The starting design is a nanobody that sits on a mostly helical face of its target, an HPt domain-containing protein from Flavobacteriaceae.

Target sequence: METPNLNYIKELSGGDLAFEQNILDVLKKEFPEEYSLFNKNFEKQDYNELANNVHKIKHKISILGFKKGLTLASKFEKDLKKGDTKLYKDFINILNKIHVYLVV

Starting design: QWQLVESGGGLVQAGGSLRLSCTASGFTVSRNIMGWYRQTAGNEREWVAFIFIEGFTIYADSVKGRFTISRDNAKNTVYLQMNSLKPEDTAVYYCAAKRRGRKDSSWGQGTPVTVSS

Predicted starting complex, target first:
């Protein structure tokens, strides 16, 4: 079971706390906007825009240490270009974990 | 031994564009977080953009939508495309690598950029 964390960026940066905080600040600002836009695009069934939206969000999924979650997001992005939403619930579960992590 | 060499800086009018290049030797850009910082006189370096190992990118608010970081793995080179330049973008731009297991960034010598109003 994957949970959001900063271990990926700690490993790559050698524990640079200023870098980690800069990345976290960007995530806290951008993720809520992207999640909100995702919900709007899903309601509109605008699957091209939804796929673009998922493309941006999956970068944040990767930064937050999800490996299986990144693979799922990439497949969801592809599925959406075909109008297939079967991975929606699994993807939303990842977004909710990130939302909770970033609010605190 | 490793090295980062920046190039492409210069004088440009506001609204113009420049493309900075950073070529690495002694290590592989695709295996490290690569980025750009900038520094104005009397201030600390501030981050501008990063490109992660997987190829995704992140930007400081002040440059988002105007600057694009990219890389060419065959040339072991990272780029910063700077569009819609403003006088406040005037700075020395440094290429940087965040190398695994090292707290300090690896830096280039810097390339000066001047944006005139």
């Amino acid at each position: 079971m994957e949970t959001p964390n900063l271990n990926y960026i700690k490993e790559l940066s050698g524990g640079d706390l200023a870098f980690e905080q800069n990345i976290l600040d960007v995530l806290k600002k951008e993720f809520p906007e992207e999640y909100s836009l995702f919900n709007k695009n899903f309601e509109k069934q605008d699957y091209n825009e939804l796929a673009n939206n998922v493309h941006k969000i999956k970068h944040k999924i990767s930064i937050l240490g999800f490996k299986k979650g990144l693979t799922l997001a990439s497949k969801f992005e592809k599925d959406l270009k075909k109008g297939d939403t079967k991975l929606y619930k699994d993807f939303i579960n990842i977004l909710n974990k990130i939302h909770v992590y970033l609010v605190v | 031994q490793w090295q980062l060499v920046e190039s492409g800086g210069g004088l440009v009018q506001a609204g113009g564009s420049l493309r900075l290049s950073c070529t690495a030797s002694g290590f592989t850009v695709s295996r490290n977080i690569m980025g750009w910082y900038r520094q104005t006189a009397g201030n600390e370096r501030e981050w501008v953009a990063f490109i992660f190992i997987e190829g995704f990118t992140i930007y400081a608010d002040s440059v988002k939508g105007r600057f694009t970081i990219s890389r060419d793995n065959a040339k072991n080179t990272v780029y910063l495309q700077m569009n819609s330049l403003k006088p406040e973008d005037t700075a020395v731009y440094y290429c940087a690598a965040k190398r695994r297991g090292r707290k300090d960034s690896s830096w280039g010598q810097g390339t000066p950029v001047t944006v005139s109003s």

All structures and outcomes here come from computation, and none from measurement. Residues are numbered sequentially along each chain, not by an antibody scheme.

The middle of the interface is hydrophobic. Ile33 in CDR1 rests against target Leu12 and Phe19. In CDR2, Phe50 meets target Phe19, Phe52 and Phe56 reach target Ile63, and Ile58 lies on target Ile23 and Val26. Framework Trp47 covers target Asn22 and Val26. Around this patch, binder Lys64, Lys98 and Arg100 form salt bridges with target Glu30, Asp16 and Glu11, respectively. Each design below is compared with its parent, the best design up to that point.

## Design 1: Ile33Val

With Ile33Val, the predicted affinity for the target stays about where it was. Valine is one carbon shorter but keeps the β-branched shape and still reaches target Leu12 and Phe19, while binder Phe52 picks up contact with that leucine. The smaller side chain seems sufficient, but the parent is kept.

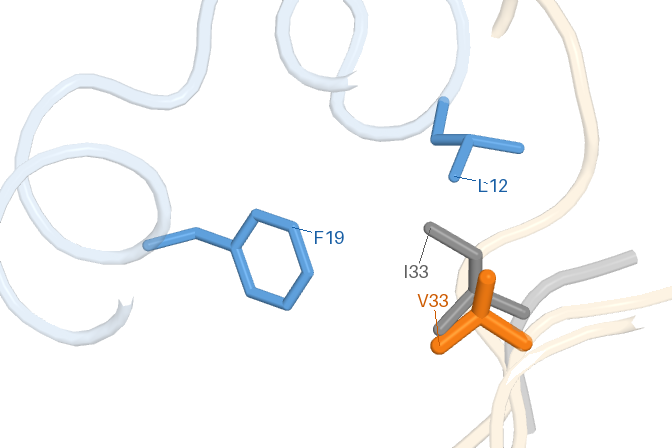
Ile33Val beside target Leu12 and Phe19, with the old side chain gray, the new one orange and the target's residues blue. In every panel, a dashed line is a polar contact in that particular model; the text follows the consensus of the predictions, so the two can differ.

## Design 2: Ser105Met

Once Ser105Met is made in CDR3, binding is expected to increase relative to the parent. The serine has no lasting contact with the target, whereas the longer methionine grazes target Asp16 and Phe19. Binder Lys98 gains contact with target Leu12 and Asp16 and a hydrogen bond to the backbone of target Ser13, although binder Ile53 leaves Leu12. Methionine may help by extending the hydrophobic patch and settling the lysine. This design becomes the parent.

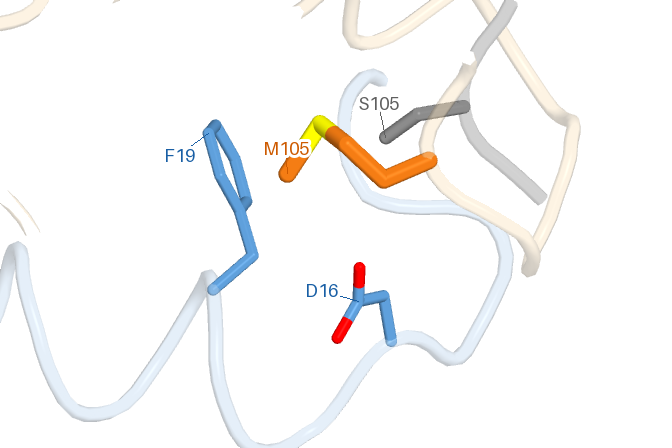
Ser105Met with target Asp16 and Phe19.

## Design 3: Ile33Leu

Predicted affinity for Ile33Leu is compromised. Leucine keeps target Phe19 but loses target Leu12, and binder Lys98 lies less snugly against target Asp16. Contacts gained by binder Phe52 and Phe56 do not make up the difference. Since leucine matches isoleucine in size and valine is tolerated, branching close to the backbone is probably what suits this spot.

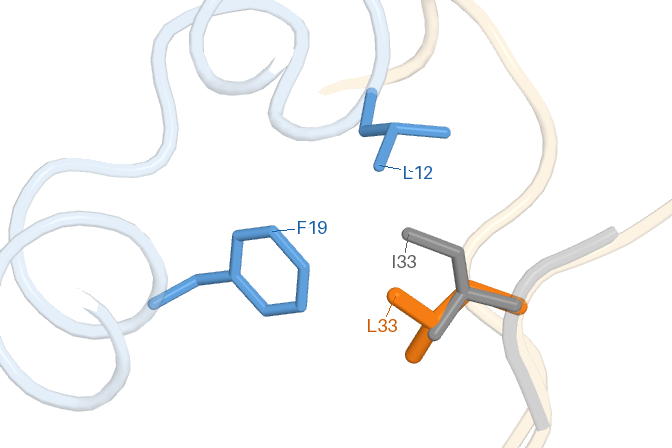
Ile33Leu with target Leu12 and Phe19.

## Design 4: Phe50Glu and Arg102Gln

With Phe50Glu and Arg102Gln, the modelled affinity falls steeply. In the parent, Phe50 lies against target Phe19, while Arg102 only brushes target Ser13 and Gly14. The variant cannot be placed reliably on the target. A carboxylate in the hydrophobic patch is the likelier cause, because burying a charge is costly, but the effects of the swaps cannot be separated.

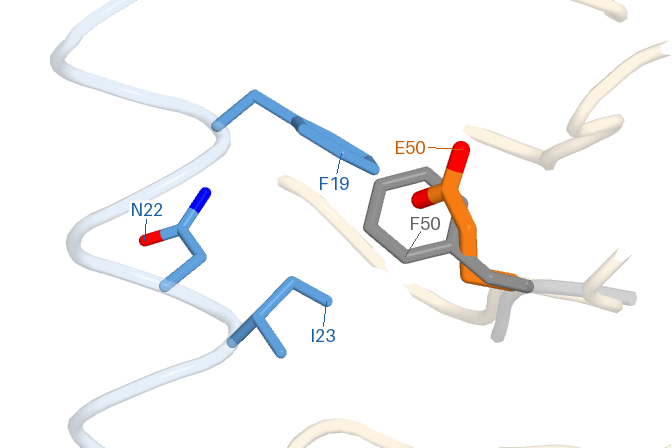
Phe50Glu with target Phe19, Asn22 and Ile23.

## Design 5: Phe50Ile

Once Phe50Ile is introduced, binding is expected to decrease. Isoleucine hardly reaches target Phe19, which the ring meets fully. Binder Ile58 also loses target Ile23, and binder Lys98 loses target Leu12. Hydrophobicity alone appears insufficient at position 50, where the reach and flat face of a ring probably matter.

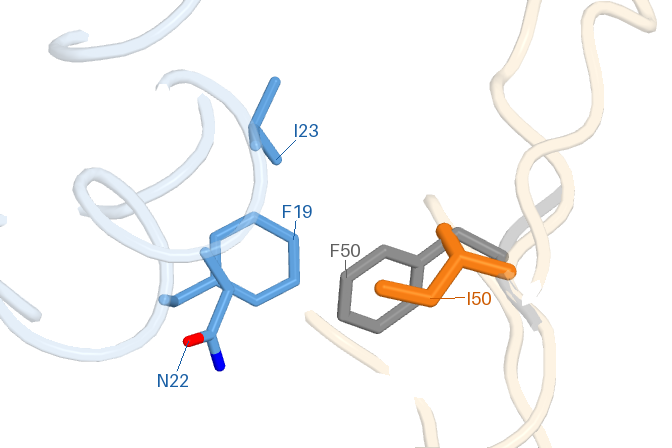
Phe50Ile with target Phe19, Asn22 and Ile23.

## Design 6: Gly101Thr

Computed affinity for Gly101Thr is severely compromised. This CDR3 glycine skims target Glu11, Leu12 and Gly14. Threonine holds no consistent contact, and binder Lys98 loses its close fit against target Asp16. A β-branched residue may disfavor the backbone shape that brings this loop close to the target.

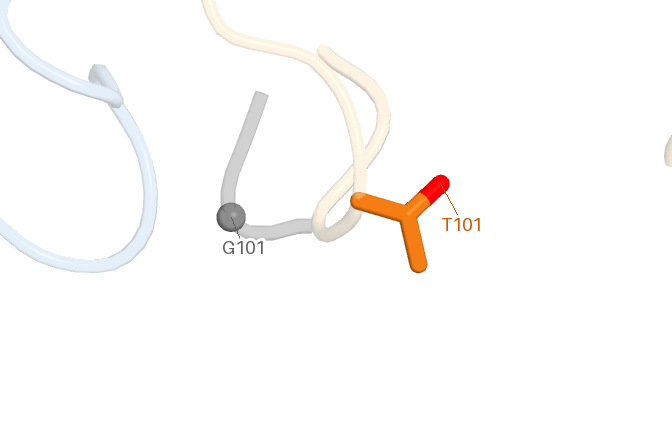
Gly101Thr, with the old binder laid onto the new pose and no target residue near enough to draw.

## Design 7: Lys98Arg

With Lys98Arg, predicted affinity drops sharply. Lysine contacts target Leu12, Ser13, Asp16 and Phe19, with a hydrogen bond to the Ser13 backbone and a salt bridge to Asp16. Arginine keeps the salt bridge but loses the hydrogen bond and Phe19. Binder Ile58 and Lys103 also part from target Ile23 and Gly15, respectively. The charge is unchanged, so the broad guanidinium group probably fits poorly where a slim lysine sits well.

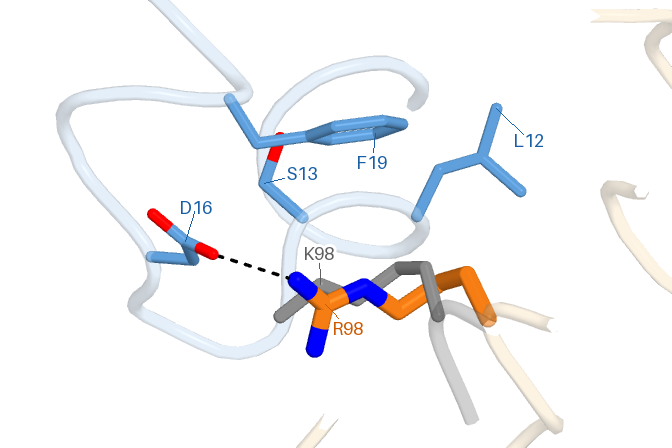
Lys98Arg with target Leu12, Ser13, Asp16 and Phe19.

## Design 8: Glu54Asp and Arg99Lys

Once Glu54Asp and Arg99Lys are combined, binding is expected to increase. The shorter acid at position 54 hydrogen-bonds to target His59 instead of Tyr8, while residue 99 only skims target Leu12 before and after. Further along CDR3, Gly101 gains backbone-to-backbone hydrogen bonds with target Glu11 and Leu12, and Arg100 meets that leucine as Lys98 leaves it. A better-seated loop could explain the gain, though this comparison cannot assign it to either swap. Both are carried into the new parent.

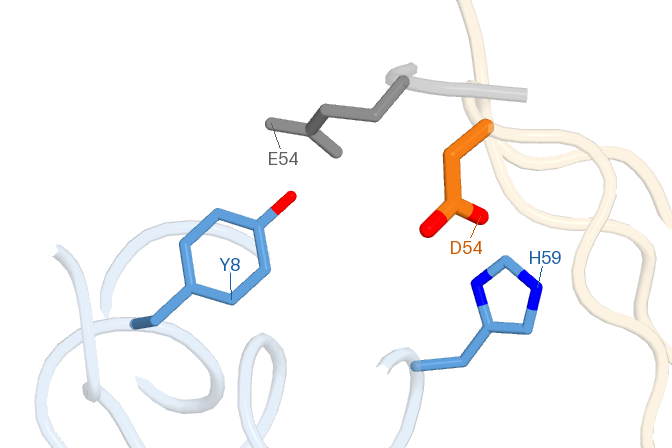
Glu54Asp with target Tyr8 and His59.

## Design 9: Phe56Gln

Modelled affinity for Phe56Gln is reduced. The phenylalanine spans target His59 and Ile63, and glutamine retains only His59. A polar amide is a poor partner for an aliphatic side chain, so the cost probably comes from uncovering Ile63.

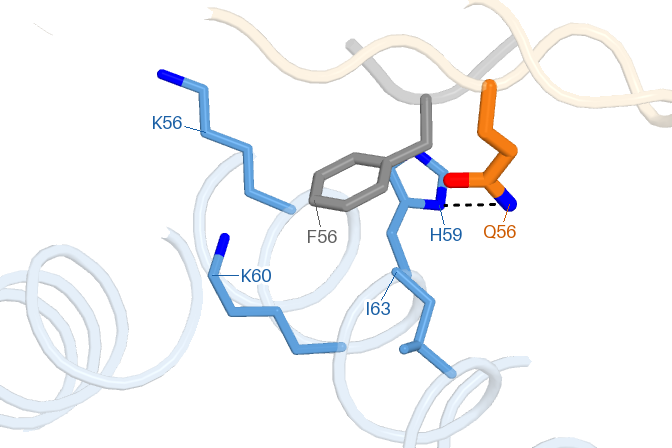
Phe56Gln with target Lys56, His59, Lys60 and Ile63.

## Design 10: Asp54Ile and Arg102Pro

With Asp54Ile and Arg102Pro, predicted affinity falls a long way. Isoleucine gives up the hydrogen bond to target His59 and only grazes that residue and target Ser62. Proline sits more firmly on target Gly14 than arginine does, but the binder shifts. Its Gly101 loses the backbone bonds to target Glu11 and Leu12, and its Arg100 comes off that leucine. Proline's constrained backbone, the lost polar contact, or both may be responsible.

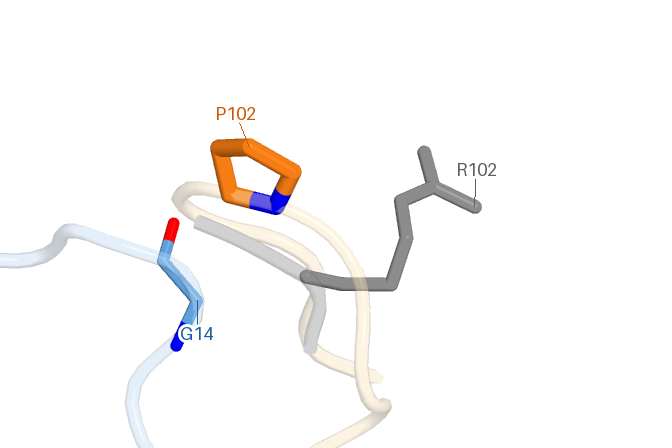
Arg102Pro with target Gly14.

## Design 11: Asp54Glu and Lys98Arg

Once Asp54Glu and Lys98Arg are made, binding is expected to decrease greatly. Residue 54 moves its hydrogen bond from target His59 back to Tyr8. Arg98 keeps both the bond to target Ser13 and the bridge to target Asp16, yet again misses target Phe19. Binder Lys103 also loses a backbone bond to target Gly14. Read alongside design 7, this casts suspicion on arginine and suggests that polar contacts are only part of what lysine supplies.

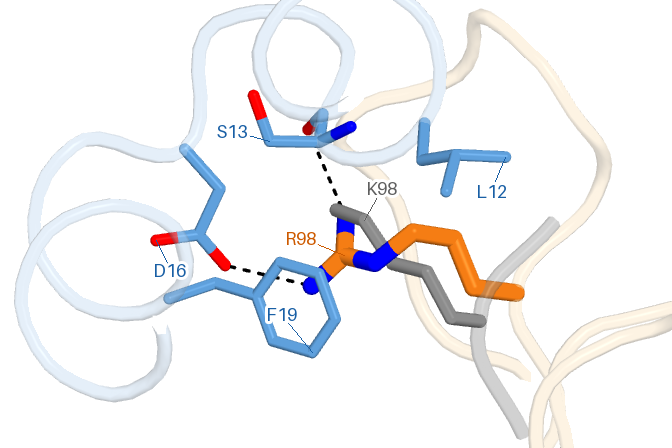
Lys98Arg with target Leu12, Ser13, Asp16 and Phe19.

## Design 12: Arg100Phe and Arg102Pro

Predicted affinity for Arg100Phe with Arg102Pro is badly compromised. In the parent, Arg100 pairs with target Glu11 and leans on target Leu12, while Arg102 is peripheral. The variant has no dependable placement, so its contacts cannot be interpreted. Phenylalanine cannot form the salt bridge, and proline may distort CDR3, but neither is tested alone.

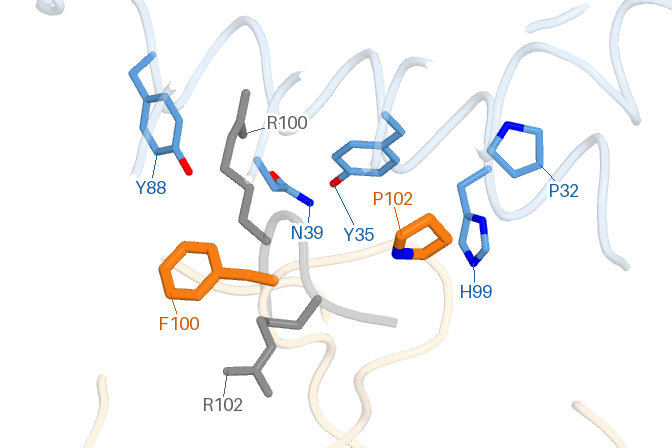
Arg100Phe and Arg102Pro, with the old binder laid onto the new pose and target Pro32, Tyr35, Asn39, Tyr88 and His99 drawn.

## Design 13: Phe52His and Asp54Arg

With Phe52His and Asp54Arg, computed affinity falls heavily. The parent's Phe52 rests on target Ile23 and Ile63, and its Asp54 bonds to target His59. How the variant sits is uncertain. A more polar ring facing isoleucines could be harmful, as could a long cation in place of a short acid.

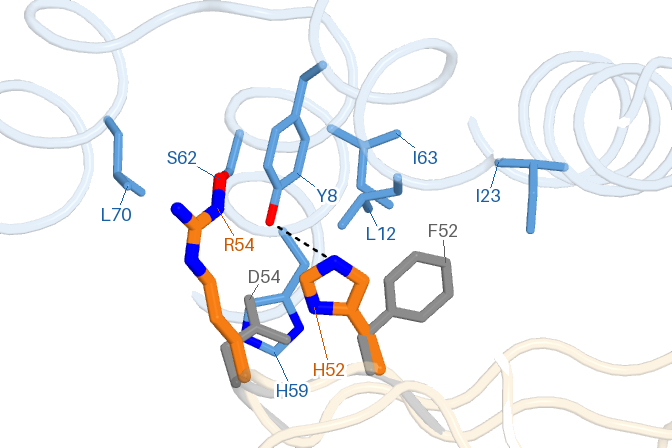
Phe52His and Asp54Arg with target Tyr8, Leu12, Ile23, His59, Ser62, Ile63 and Leu70.

## Design 14: Asp54Glu

When Asp54Glu is made alone, binding is expected to stay roughly level with the parent, which is kept. Glutamate bonds to target Tyr8 in place of His59, and binder Phe52 loses target Ile63. Either acid apparently finds a useful partner. This points to Lys98Arg as the cause of the loss in design 11. It also suggests that Arg99Lys matters to the gain in design 8, though its faint direct contact does not explain how.

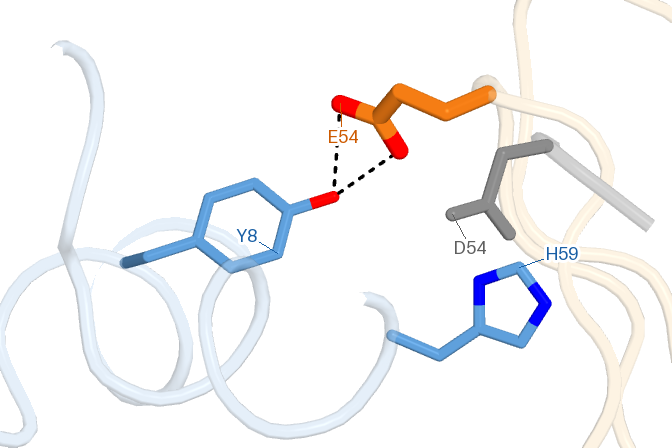
Asp54Glu with target Tyr8 and His59.

## Design 15: Ile58Met and Gly101Tyr

Modelled affinity for Ile58Met with Gly101Tyr is essentially unaltered, and neither swap is kept. Methionine covers target Ile23 and Val26 as isoleucine does. Tyrosine retains the backbone bond to target Glu11 and rests against that residue, but loses the bond to target Leu12. The swaps could offset each other. Still, position 101 seems to have room for a large side chain, so threonine's problem is more plausibly branching than bulk.

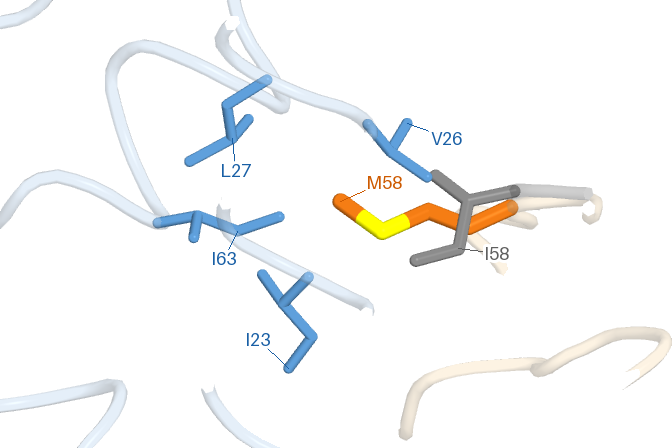
Ile58Met with target Ile23, Val26, Leu27 and Ile63.

## Design 16: Phe52Tyr

With Phe52Tyr, predicted affinity plunges. The swap only adds a hydroxyl to the ring that meets target Ile23 and Ile63, yet no trustworthy arrangement of the complex emerges. This nonpolar site probably offers the hydroxyl neither space nor a hydrogen-bond partner. A dislike of polarity would also fit the histidine-containing design 13.

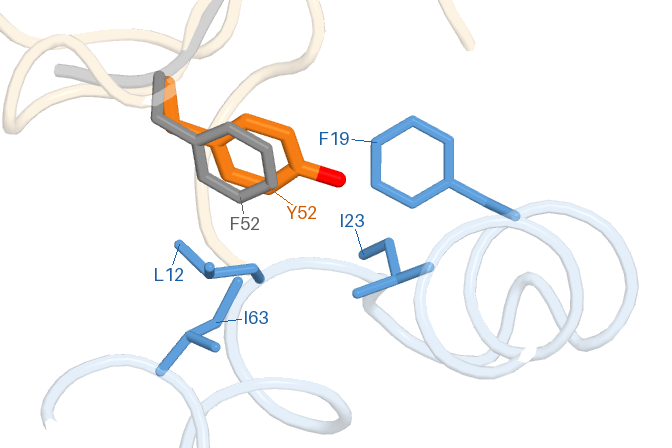
Phe52Tyr with target Leu12, Phe19, Ile23 and Ile63.

## Design 17: Lys98Glu

Once Lys98Glu is introduced, binding is expected to decrease drastically. Glutamate can replace neither lysine's hydrogen bond to the target Ser13 backbone nor its salt bridge to target Asp16. The variant's position on the target is unresolved, but repulsion from Asp16 is a reasonable inference.

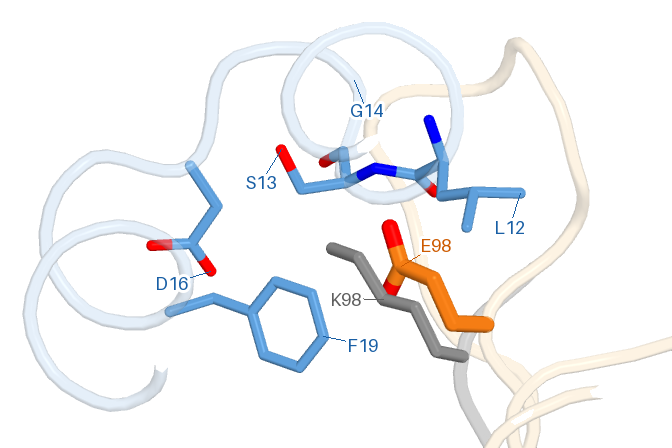
Lys98Glu with target Leu12, Ser13, Gly14, Asp16 and Phe19.

## Design 18: Ile33Val

Predicted affinity for Ile33Val on the current parent is improved, and the swap is carried forward. Valine holds target Leu12 and Phe19 as isoleucine does, while binder Phe50 gains target Ile23 and binder Phe52 gains target Leu12. The smaller residue may let these rings settle closer. The same swap is neutral in design 1, so its benefit appears to depend on the swaps adopted since.

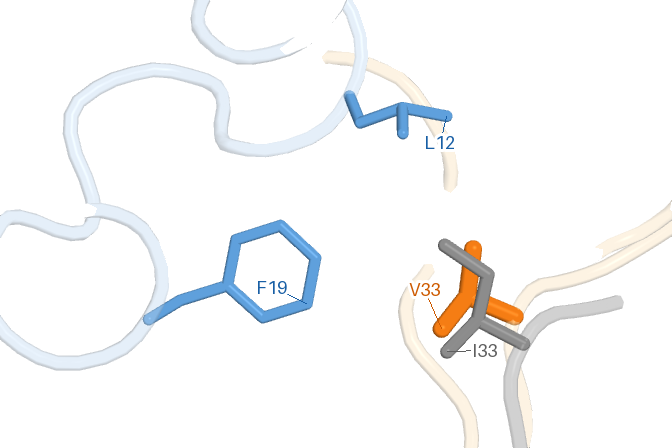
Ile33Val with target Leu12 and Phe19.

## Design 19: Arg100Val

With Arg100Val, computed affinity remains about the same, and the parent stands. Valine gives up the salt bridge to target Glu11 but fits against both that residue and target Leu12. Either the bridge contributes little, as is common near solvent, or the nonpolar contact compensates.

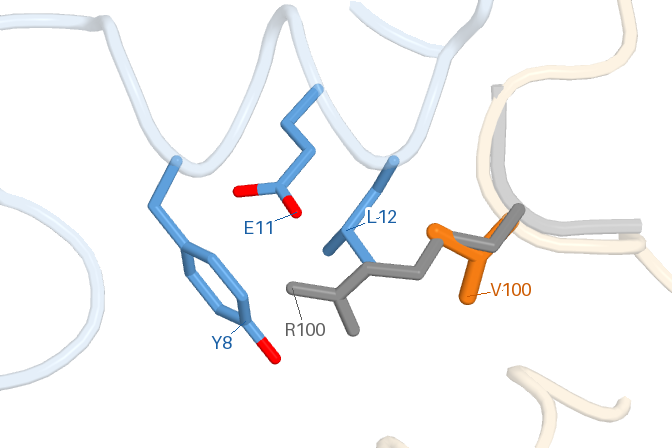
Arg100Val with target Tyr8, Glu11 and Leu12.

## The best design and what the target favors

Design 18 is the best overall and is predicted to bind far better than the start, with a confidently modelled interface. It carries Ile33Val, Glu54Asp, Arg99Lys and Ser105Met.

Final design: QWQLVESGGGLVQAGGSLRLSCTASGFTVSRNVMGWYRQTAGNEREWVAFIFIDGFTIYADSVKGRFTISRDNAKNTVYLQMNSLKPEDTAVYYCAAKKRGRKDMSWGQGTPVTVSS

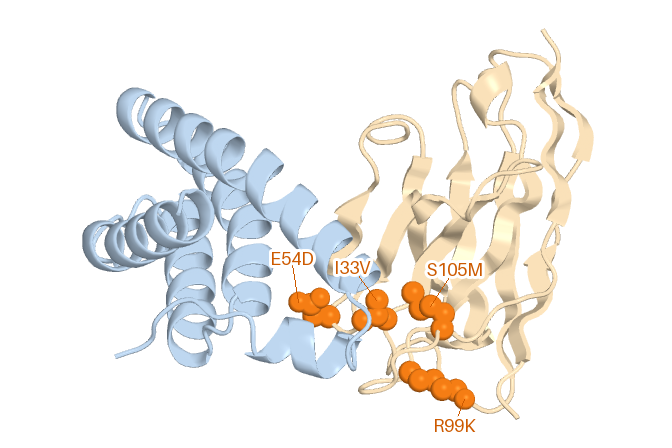
The whole final complex, with the target pale blue, the binder pale orange and the side chains that differ from the start as orange spheres.

The predictions favor a closely fitted hydrophobic surface over target Leu12, Phe19, Ile23 and Ile63. On the binder, that means phenylalanine at 50, 52 and 56, a small β-branched residue at 33, preferably valine, and methionine at 105 reaching target Phe19. Isoleucine at 58, or perhaps methionine, covers target Ile23 and Val26. Framework Trp47, Asp61 and Lys64 also meet the target but are never varied.

In CDR3, the predictions favor lysine specifically at 98, where it engages target Ser13, Asp16 and Phe19 together. They also favor a loop that lets Gly101 bond to the target backbone, probably helped by lysine at 99. There is more freedom at binder position 54, which takes either acid, and at 100, which takes arginine or valine.

The swaps to avoid are leucine at 33, isoleucine at 50, tyrosine at 52, glutamine at 56, arginine or glutamate at 98, and threonine at 101. Glutamate at 50, histidine at 52 and proline at 102 are also suspect, though each appears only alongside another swap.